Reading side-chain swaps in a minibinder for an IPExxxVDY family protein

A valine on a surface loop is the landmark of this site, with a leucine beside it and a tryptophan and acidic residues nearby. The target is an IPExxxVDY family protein from Bacteroidota, possibly a single domain of it, and the binder is a 63-residue minibinder with a leading loop and two helices. All structures and effects on binding here are computed by modelling, not measured.

Target sequence: MDNSVLIALGIPEHGWLPVEIHHRDFHLEFAASDVLNDPIEELYNTVTNLQDNELRRTTWWLEPAAYFFDFERAGQSIVLTIIETQDLHGGSANNTLLLTIKGTDKEILEPFRIVLRQFCSQSYEENHWPYKLNENKLKSLM

Starting binder: VSPRPPGGRARTPEVLEARIQFPEDYYDLLVEQGEATEEATEDYLEALSRLLAQLEAARRRAQ

Here is the predicted structure of the unmutated complex.
């Protein structure tokens, strides 16, 4: 069985970015909010700057729920953990672990680099998606 | 089983009024928990400013 992550970013509409992720039998599809954060920039920072023994989180807000994509580098391995939270107001007891996978940089991080390049190569009207990576970050991704 | 947000809806005044509540609730929670850093406050104010500008524009369009 292929251990690679499959990730797709859709065309954002009215501040909602479609996201779809697959790994083997696991499938998750949602639309991410543009209100509290720029998840594209968070993902960029992860795929370009993930250091050994560092954990970086990309937060995908659903208003008020969220998915967290937690990436950690352990030597040659990348661990991706997907967590769902319903709870803006309470403790971590409402978090649900959906997926933990371990793989290589190529299996786990490269798919995200590819879709970031595709997404950032297009322009979107501000009322659909208000964020852009600056030119230096775009160059480093390419 | 996760609830899905109503994605893809146009930014009508009604939709924007409801969406403004989300960053307010989030920021109030950070304040209650003692986690409202300068950065979190700036992010909240920026988000609110964008939504309020969109709401004003949507109200003019609806008239």
């Amino acid at each position: 069985m292929d251990n690679s992550v499959l990730i797709a970013l859709g065309i954002p509409e009215h501040g909602w970015l479609p996201v779809e992720i697959h790994h083997r039998d696991f499938h998750l599809e949602f639309a991410a909010s543009d209100v509290l954060n720029d998840p594209i920039e968070e993902l960029y920072n992860t795929v370009t700057n993930l250091q050994d023994n560092e954990l970086r989180r990309t937060t995908w807000w659903l208003e008020p729920a969220a998915y967290f994509f937690d990436f950690e580098r352990a030597g040659q391995s990348i661990v991706l953990t997907i967590i769902e939270t319903q709870d803006l107001h309470g403790g971590s007891a409402n978090n649900t672990l959906l997926l933990t996978i371990k793989g290589t940089d190529k299996e786990i991080l490269e798919p995200f680099r590819i879709v970031l390049r595709q997404f950032c190569s297009q322009s979107y009207e501000e009322n659909h998606w208000p964020y852009k990576l600056n030119e230096n970050k775009l160059k480093s991704l390419m | 089983v996760s609830p899905r947000p109503p994605g893809g809806r146009a930014r009508t005044p009604e939709v924007l009024e409801a969406r403004i509540q989300f960053p307010e609730d989030y920021y109030d929670l950070l304040v209650e928990q003692g986690e409202a850093t300068e950065e979190a406050t700036e992010d909240y104010l920026e988000a609110l400013s964008r939504l309020l500008a969109q709401l004003e524009a949507a109200r003019r369009r609806a008239q």

That valine is the target's Val35. Every swap is made in the binder, and each variant is built on and compared with the working design, the best so far, beginning with the starting binder.

What does Arg11Phe/Phe22His do to binding? It is predicted to weaken it greatly. Arg11, in the binder's loop, forms a salt bridge with target Asp34 and hydrogen bonds to the backbone of His14 and Asn127. Phe22, on the first helix, nestles among target Val35, Leu36, Trp61, Glu63, Pro64 and Leu88. The variant has no reliable modelled placement. Histidine probably suits this largely oily pocket poorly, but either swap could be responsible.

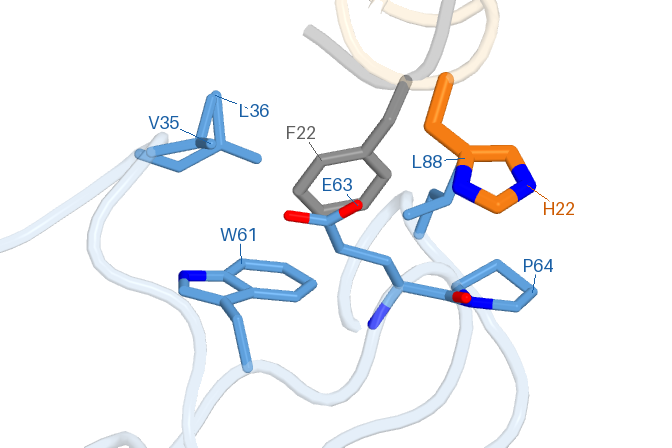
Phe22His among target Val35, Leu36, Trp61, Glu63, Pro64 and Leu88, with the old side chain gray, the new one orange and the target's residues blue. The close-ups each come from a single predicted structure, whose polar contacts are dashed; the discussion ignores those that don't recur across predictions.

Would you expect Phe22Trp to improve, impair or maintain binding? It likely maintains it. The larger ring keeps phenylalanine's partners except target Leu88, so the pocket appears to accept another aromatic without rewarding the bulk.

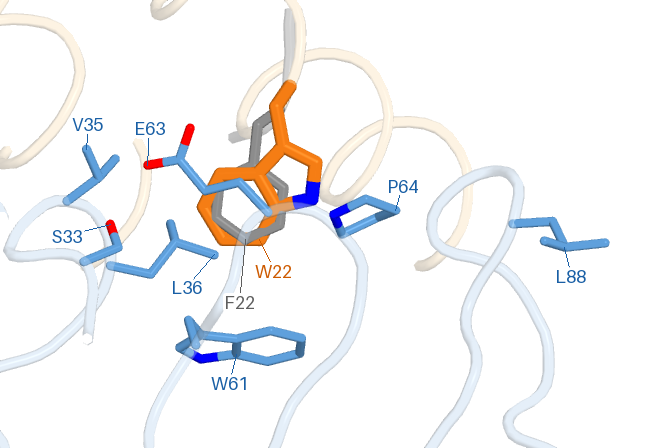
Phe22Trp with target Val35, Leu36, Trp61, Glu63, Pro64 and Leu88.

If only improvements are worth making, does Ser2Thr qualify? It doesn't; predicted binding is flat. Neither side chain holds a steady contact from this end of the binder's loop, so the added methyl group has little to act on.

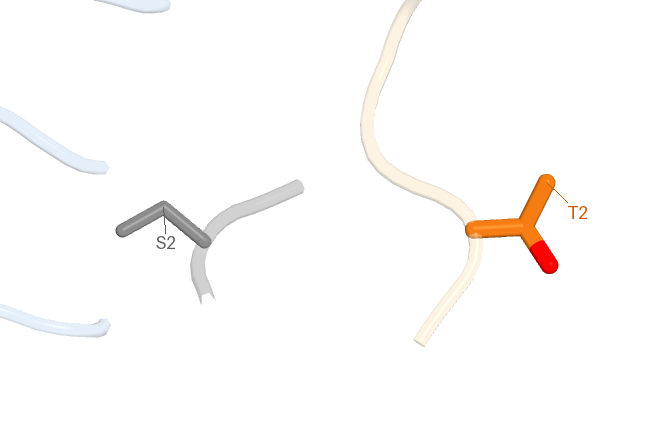
Ser2Thr, with the old binder laid onto the new pose and no target residue close enough to draw.

True or false: would Phe22Asp cost the binder some binding? True, a loss is predicted, and the binder no longer docks convincingly. Aspartate gives up the ring that lies against target Val35, Leu36 and Trp61, and would bring a negative charge near Glu63. Both probably count against it.

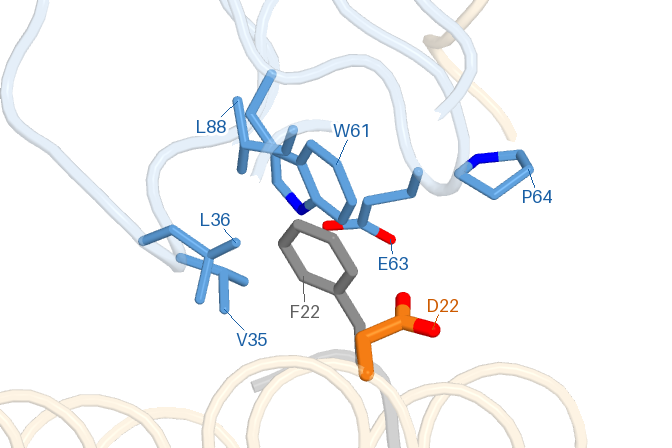
Phe22Asp with target Val35, Leu36, Trp61, Glu63, Pro64 and Leu88.

What happens to binding with Tyr26Leu? It weakens in the prediction. Tyr26, a helical turn beyond Phe22, covers target Leu36, Trp61 and Leu88. With leucine the binder's placement becomes uncertain, suggesting that this patch needs tyrosine's reach or shape as well as a nonpolar surface.

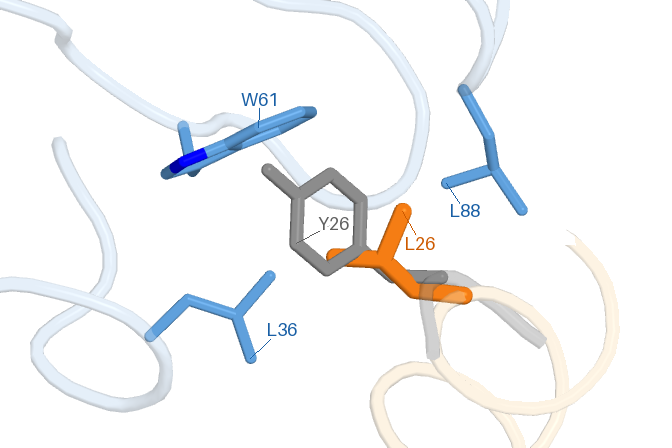
Tyr26Leu with target Leu36, Trp61 and Leu88.

Is Phe22Leu/Leu29Gln likely to improve, impair or maintain binding? It likely impairs it. Phe22 loses its ring, and Leu29, which rests on target Leu88 farther along the first helix, turns polar. No trustworthy complex emerges. Each swap plausibly thins the hydrophobic contact, though their shares cannot be separated.

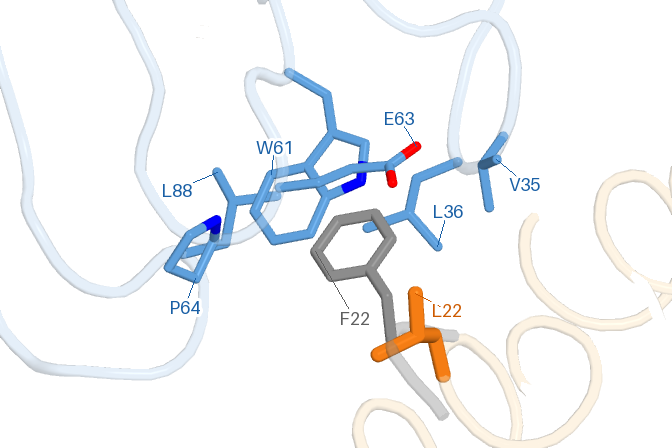
Phe22Leu with target Val35, Leu36, Trp61, Glu63, Pro64 and Leu88.

On a budget that covers only gains, does Arg4Ala/Arg11Pro make the cut? It does; predicted binding rises sharply, and this becomes the working design. Arg4 had no stable partner, while Ala4 grazes target Ala31. Pro11 still leans on target His14 but gives up arginine's salt bridge and hydrogen bonds. The binder shifts: the backbones of its Gly8 and Arg9 gain hydrogen bonds to target Glu13 and His14, respectively, while its Ala47 and Arg50 lose their contacts with Val35. Proline may stiffen the loop in a useful shape, but neither swap is tested alone.

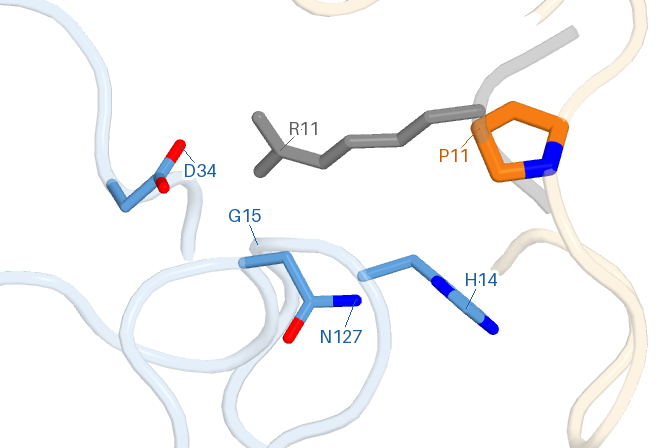
Arg11Pro with target His14, Gly15, Asp34 and Asn127.

Is it true that Asp25Phe/Leu29Phe sacrifices some binding? Yes, binding is predicted to fall. On the first helix, Phe25 only skims target Leu88, as aspartate did, and Phe29 trades Leu88 for His89. The binder's Phe22 also loses touch with Val35. The added rings may nudge the helix out of its seat.

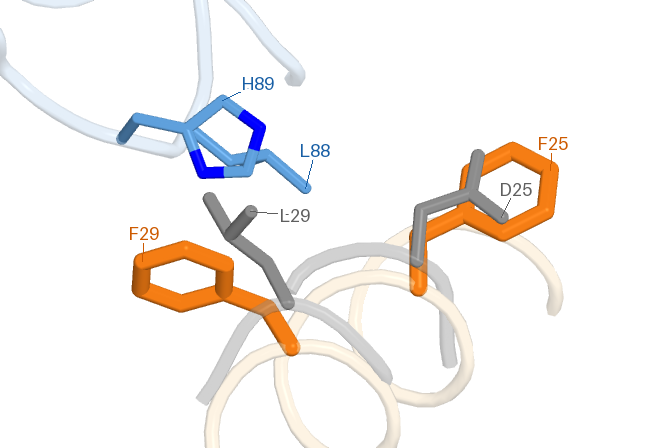
Asp25Phe/Leu29Phe with target Leu88 and His89.

What does Pro23Leu do to binding? It is predicted to strengthen it, and the swap joins the working design. Both residues sit against target Val35, but leucine offers a longer nonpolar side chain and is kinder to a helix, either of which could help. Nearby, binder Arg19 gains a hydrogen bond to the backbone of Gly15 and presses against Glu63. In exchange, binder Tyr26 leaves Trp61, and Arg50 loses a hydrogen bond to the backbone of Asp34.

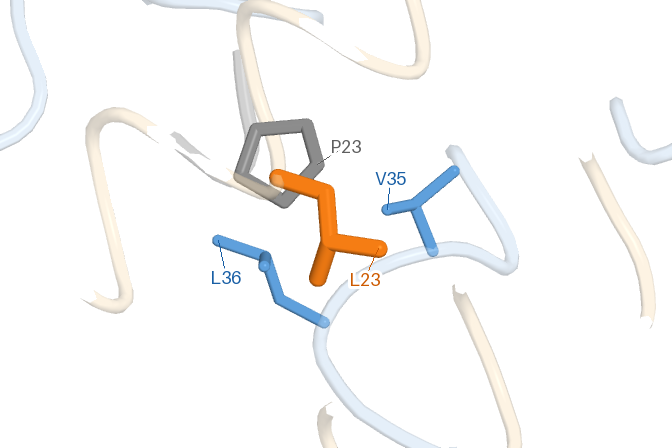
Pro23Leu with target Val35 and Leu36.

Should Tyr26Phe/Arg50Gly improve, impair or maintain binding? It likely impairs it severely, and the modelled docking becomes unreliable. Tyr26, lying on target Leu36 and Leu88, loses only its hydroxyl. Arg50, on the second helix, loses the whole side chain that touches target Glu126 and Pro130 and hydrogen bonds to Tyr131. Glycine also tends to loosen helices, making it the likelier culprit, though that is unproven.

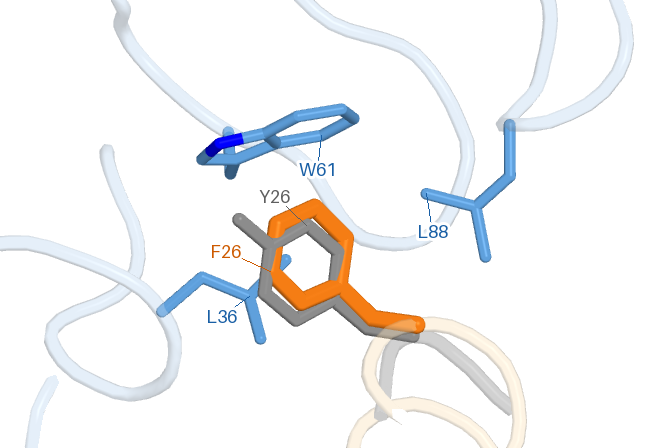
Tyr26Phe with target Leu36, Trp61 and Leu88.

With room only for improvements, does Leu29Phe earn a place? It doesn't; computed binding is about level. Leucine now touches target Leu88 and His89, while phenylalanine keeps only His89. This tolerance hints that Asp25Phe, or the pairing, caused the earlier loss, although the working design has changed since then.

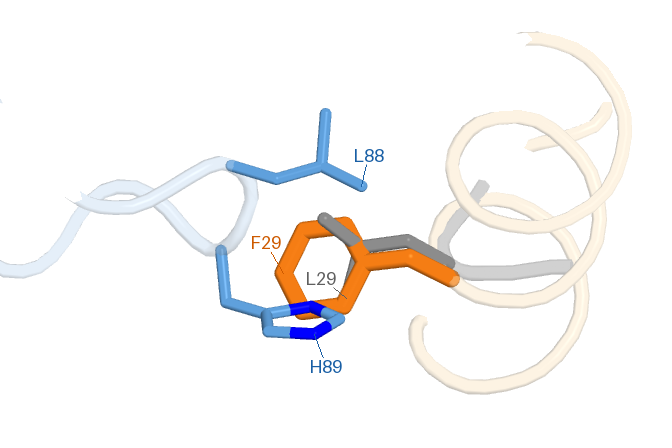
Leu29Phe with target Leu88 and His89.

True or false: does Gly7Arg/Ala53Pro give up some binding? False; a gain is predicted, and both swaps enter the working design. Gly7, in the loop, hardly reaches target Glu13. Arg7 forms a salt bridge with it, lies along Glu13 and Pro18, and hydrogen bonds to the backbone of Ile11. Position 53, on the second helix, has no lasting target contact before or after, while binder Arg50 regains its bond to the Asp34 backbone. The new arginine is the more obvious explanation, but an indirect effect of proline remains possible.

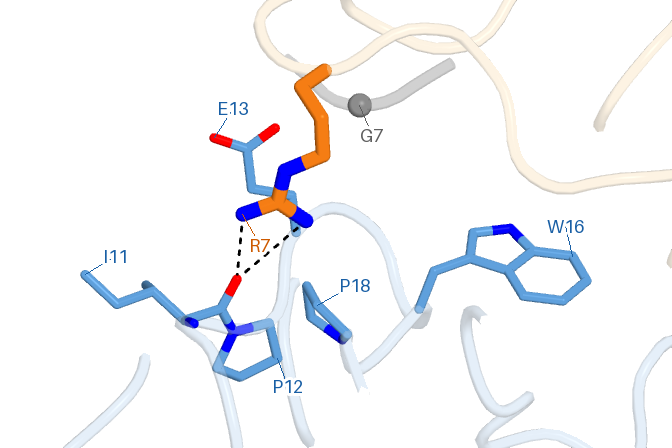
Gly7Arg with target Ile11, Pro12, Glu13, Trp16 and Pro18.

How does Ala4Met/Arg19Glu affect binding? It is predicted to weaken it drastically, leaving no dependable pose. Ala4 by now rests on target Trp16. Arg19, on the first helix, also touches Trp16, forms salt bridges with Asp34 and Glu63, and hydrogen bonds to the backbone of His14 and Gly15. Glutamate between those acids would probably be repelled, though the bulkier methionine may contribute too.

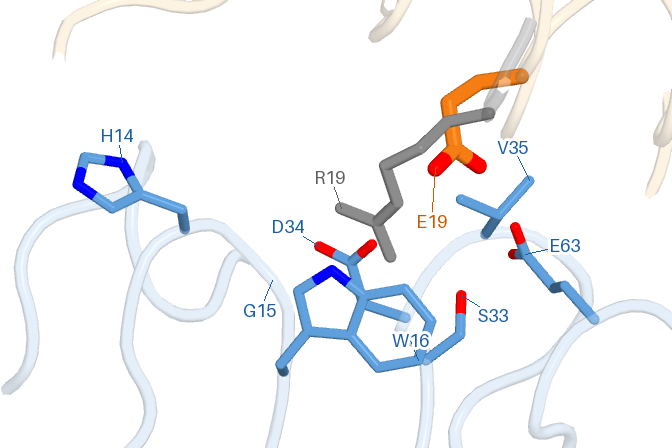
Arg19Glu with target His14, Gly15, Trp16, Asp34 and Glu63.

Do you expect Phe22His/Gln54Leu to improve, impair or maintain binding? It likely impairs it heavily, with no convincing placement of the binder. Gln54, on the second helix, only brushes target Asn127, whereas Phe22 fills the pocket by Val35 and Trp61. Both variants carrying His22 fare very poorly, which points toward the polar ring without isolating it.

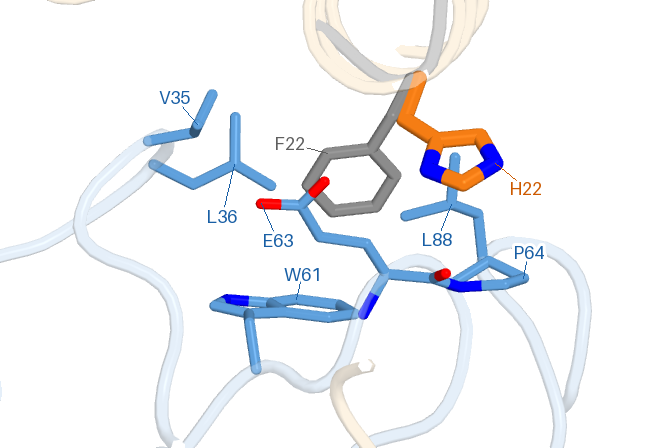
Phe22His with target Val35, Leu36, Trp61, Glu63, Pro64 and Leu88, the variant laid onto the earlier design's pose.

If only gains can be afforded, does Phe22Trp qualify in the current working design? It doesn't; predicted binding goes down. Tryptophan again misses target Leu88, and this time binder Tyr26 loses Leu88 too. A new hydrogen bond from binder Arg50 to the Val35 backbone apparently fails to compensate. A swap tolerated in the starting binder may fit less well once the pose and its neighbors change.

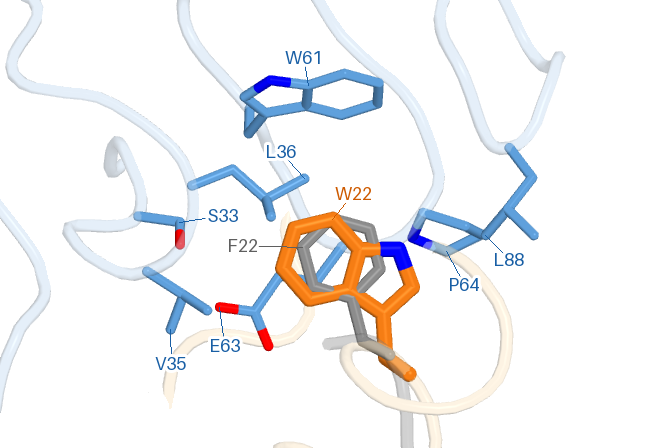
Phe22Trp with target Val35, Leu36, Trp61, Glu63, Pro64 and Leu88.

True or false: would Phe22Leu/Arg50Tyr take away some binding? True, the predicted loss is large, and the complex cannot be modelled with confidence. Leucine removes the pocket's aromatic ring. Tyrosine replaces an arginine that lies on target Pro130 and hydrogen bonds to Tyr131 and the Asp34 backbone, an arrangement a rigid ring would probably struggle to copy. The damage could come from either position or both.

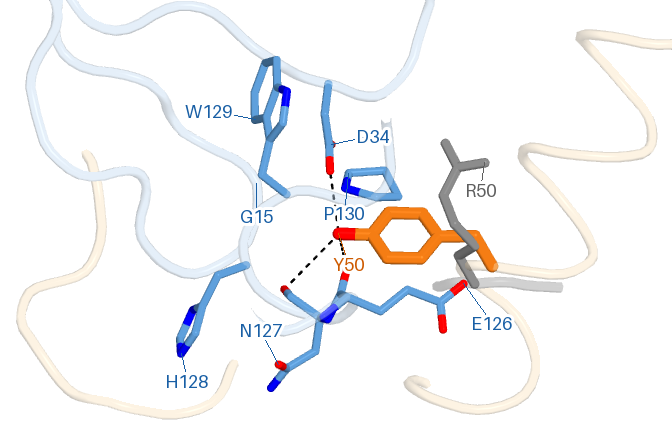
Arg50Tyr with target Gly15, Asp34, Glu126, Asn127 and Pro130.

What does Arg7Asp/Pro11Leu do to binding? It is predicted to weaken it greatly. Asp7 keeps none of arginine's contacts and matches target Glu13 in charge. Leu11 still meets His14 but lacks proline's rigidity. Binder Ala4 comes off Trp16, Gly8 loses its hydrogen bond to Glu13, and Arg19 no longer packs against Glu63. The loop seems to be losing its grip, perhaps through both swaps.

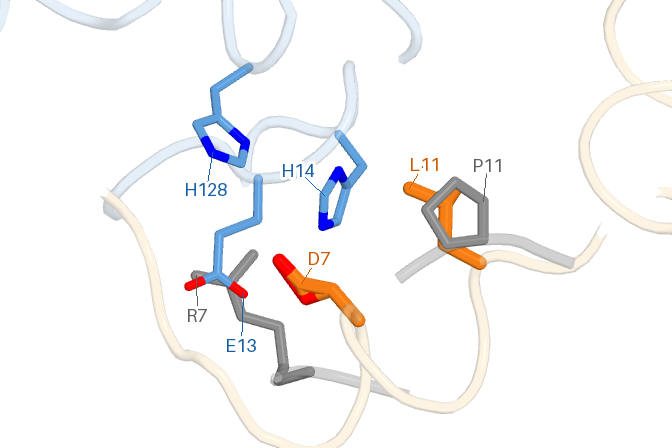
Arg7Asp/Pro11Leu with target Glu13, His14 and His128, the old binder laid onto the new pose.

Would Arg9Gln improve, impair or maintain binding? It likely maintains it. Both loop residues make only glancing contact with target His14, so the charge here appears dispensable. The working design stays as it is.

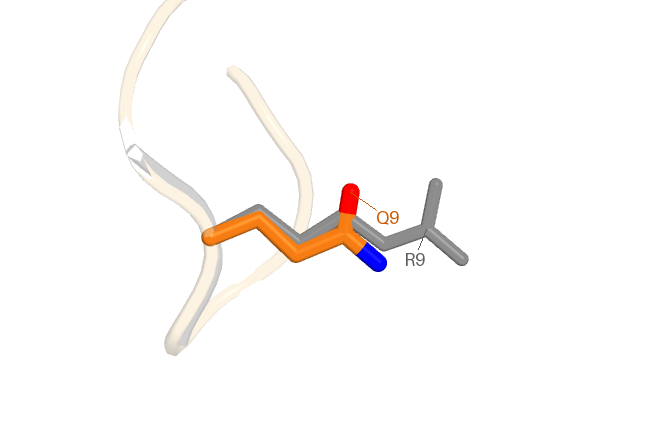
Arg9Gln, with no target residue close enough to draw.

The best design overall carries Arg4Ala/Gly7Arg/Arg11Pro/Pro23Leu/Ala53Pro. It is predicted to bind far better than the starting binder, with a confidently modelled interface.

Final binder: VSPAPPRGRAPTPEVLEARIQFLEDYYDLLVEQGEATEEATEDYLEALSRLLPQLEAARRRAQ

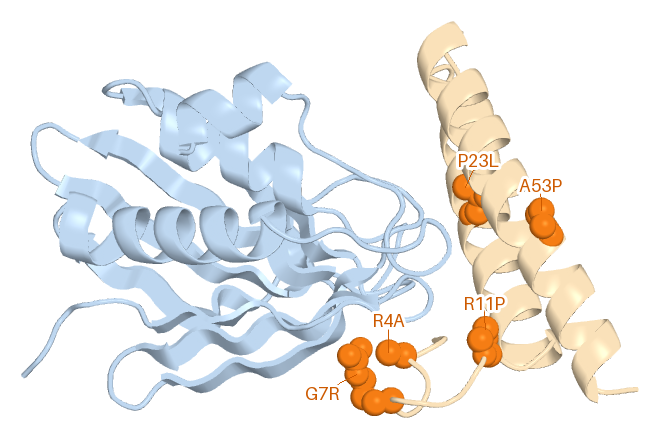
The whole final complex, with the target pale blue, the binder pale orange and the side chains that differ from the start as orange spheres.

For this target, the predictions favor a hydrophobic helix face over Val35, Leu36, Trp61 and Leu88. That means phenylalanine at binder position 22, leucine at 23 and tyrosine at 26, with leucine or phenylalanine at 29 and Leu51 also touching Val35. Around it they favor arginines with specific partners: Arg19 between target Asp34 and Glu63, Arg7 by Glu13, and Arg50 reaching Tyr131 and the Asp34 backbone. In the binder's loop they favor Ala4 and Pro5 against target Trp16, and Pro11 against His14. The case for the arginines, Ala4 and Pro11 rests on contacts and paired swaps.

The predictions argue against acidic residues at binder positions 7, 19 and 22, a smaller, polar or bulkier replacement for Phe22, leucine at 26, and added rings at 25 and 29 together. Conservative swaps at positions 2 and 9, whose side chains have little or no contact with the target, are expected to make little difference.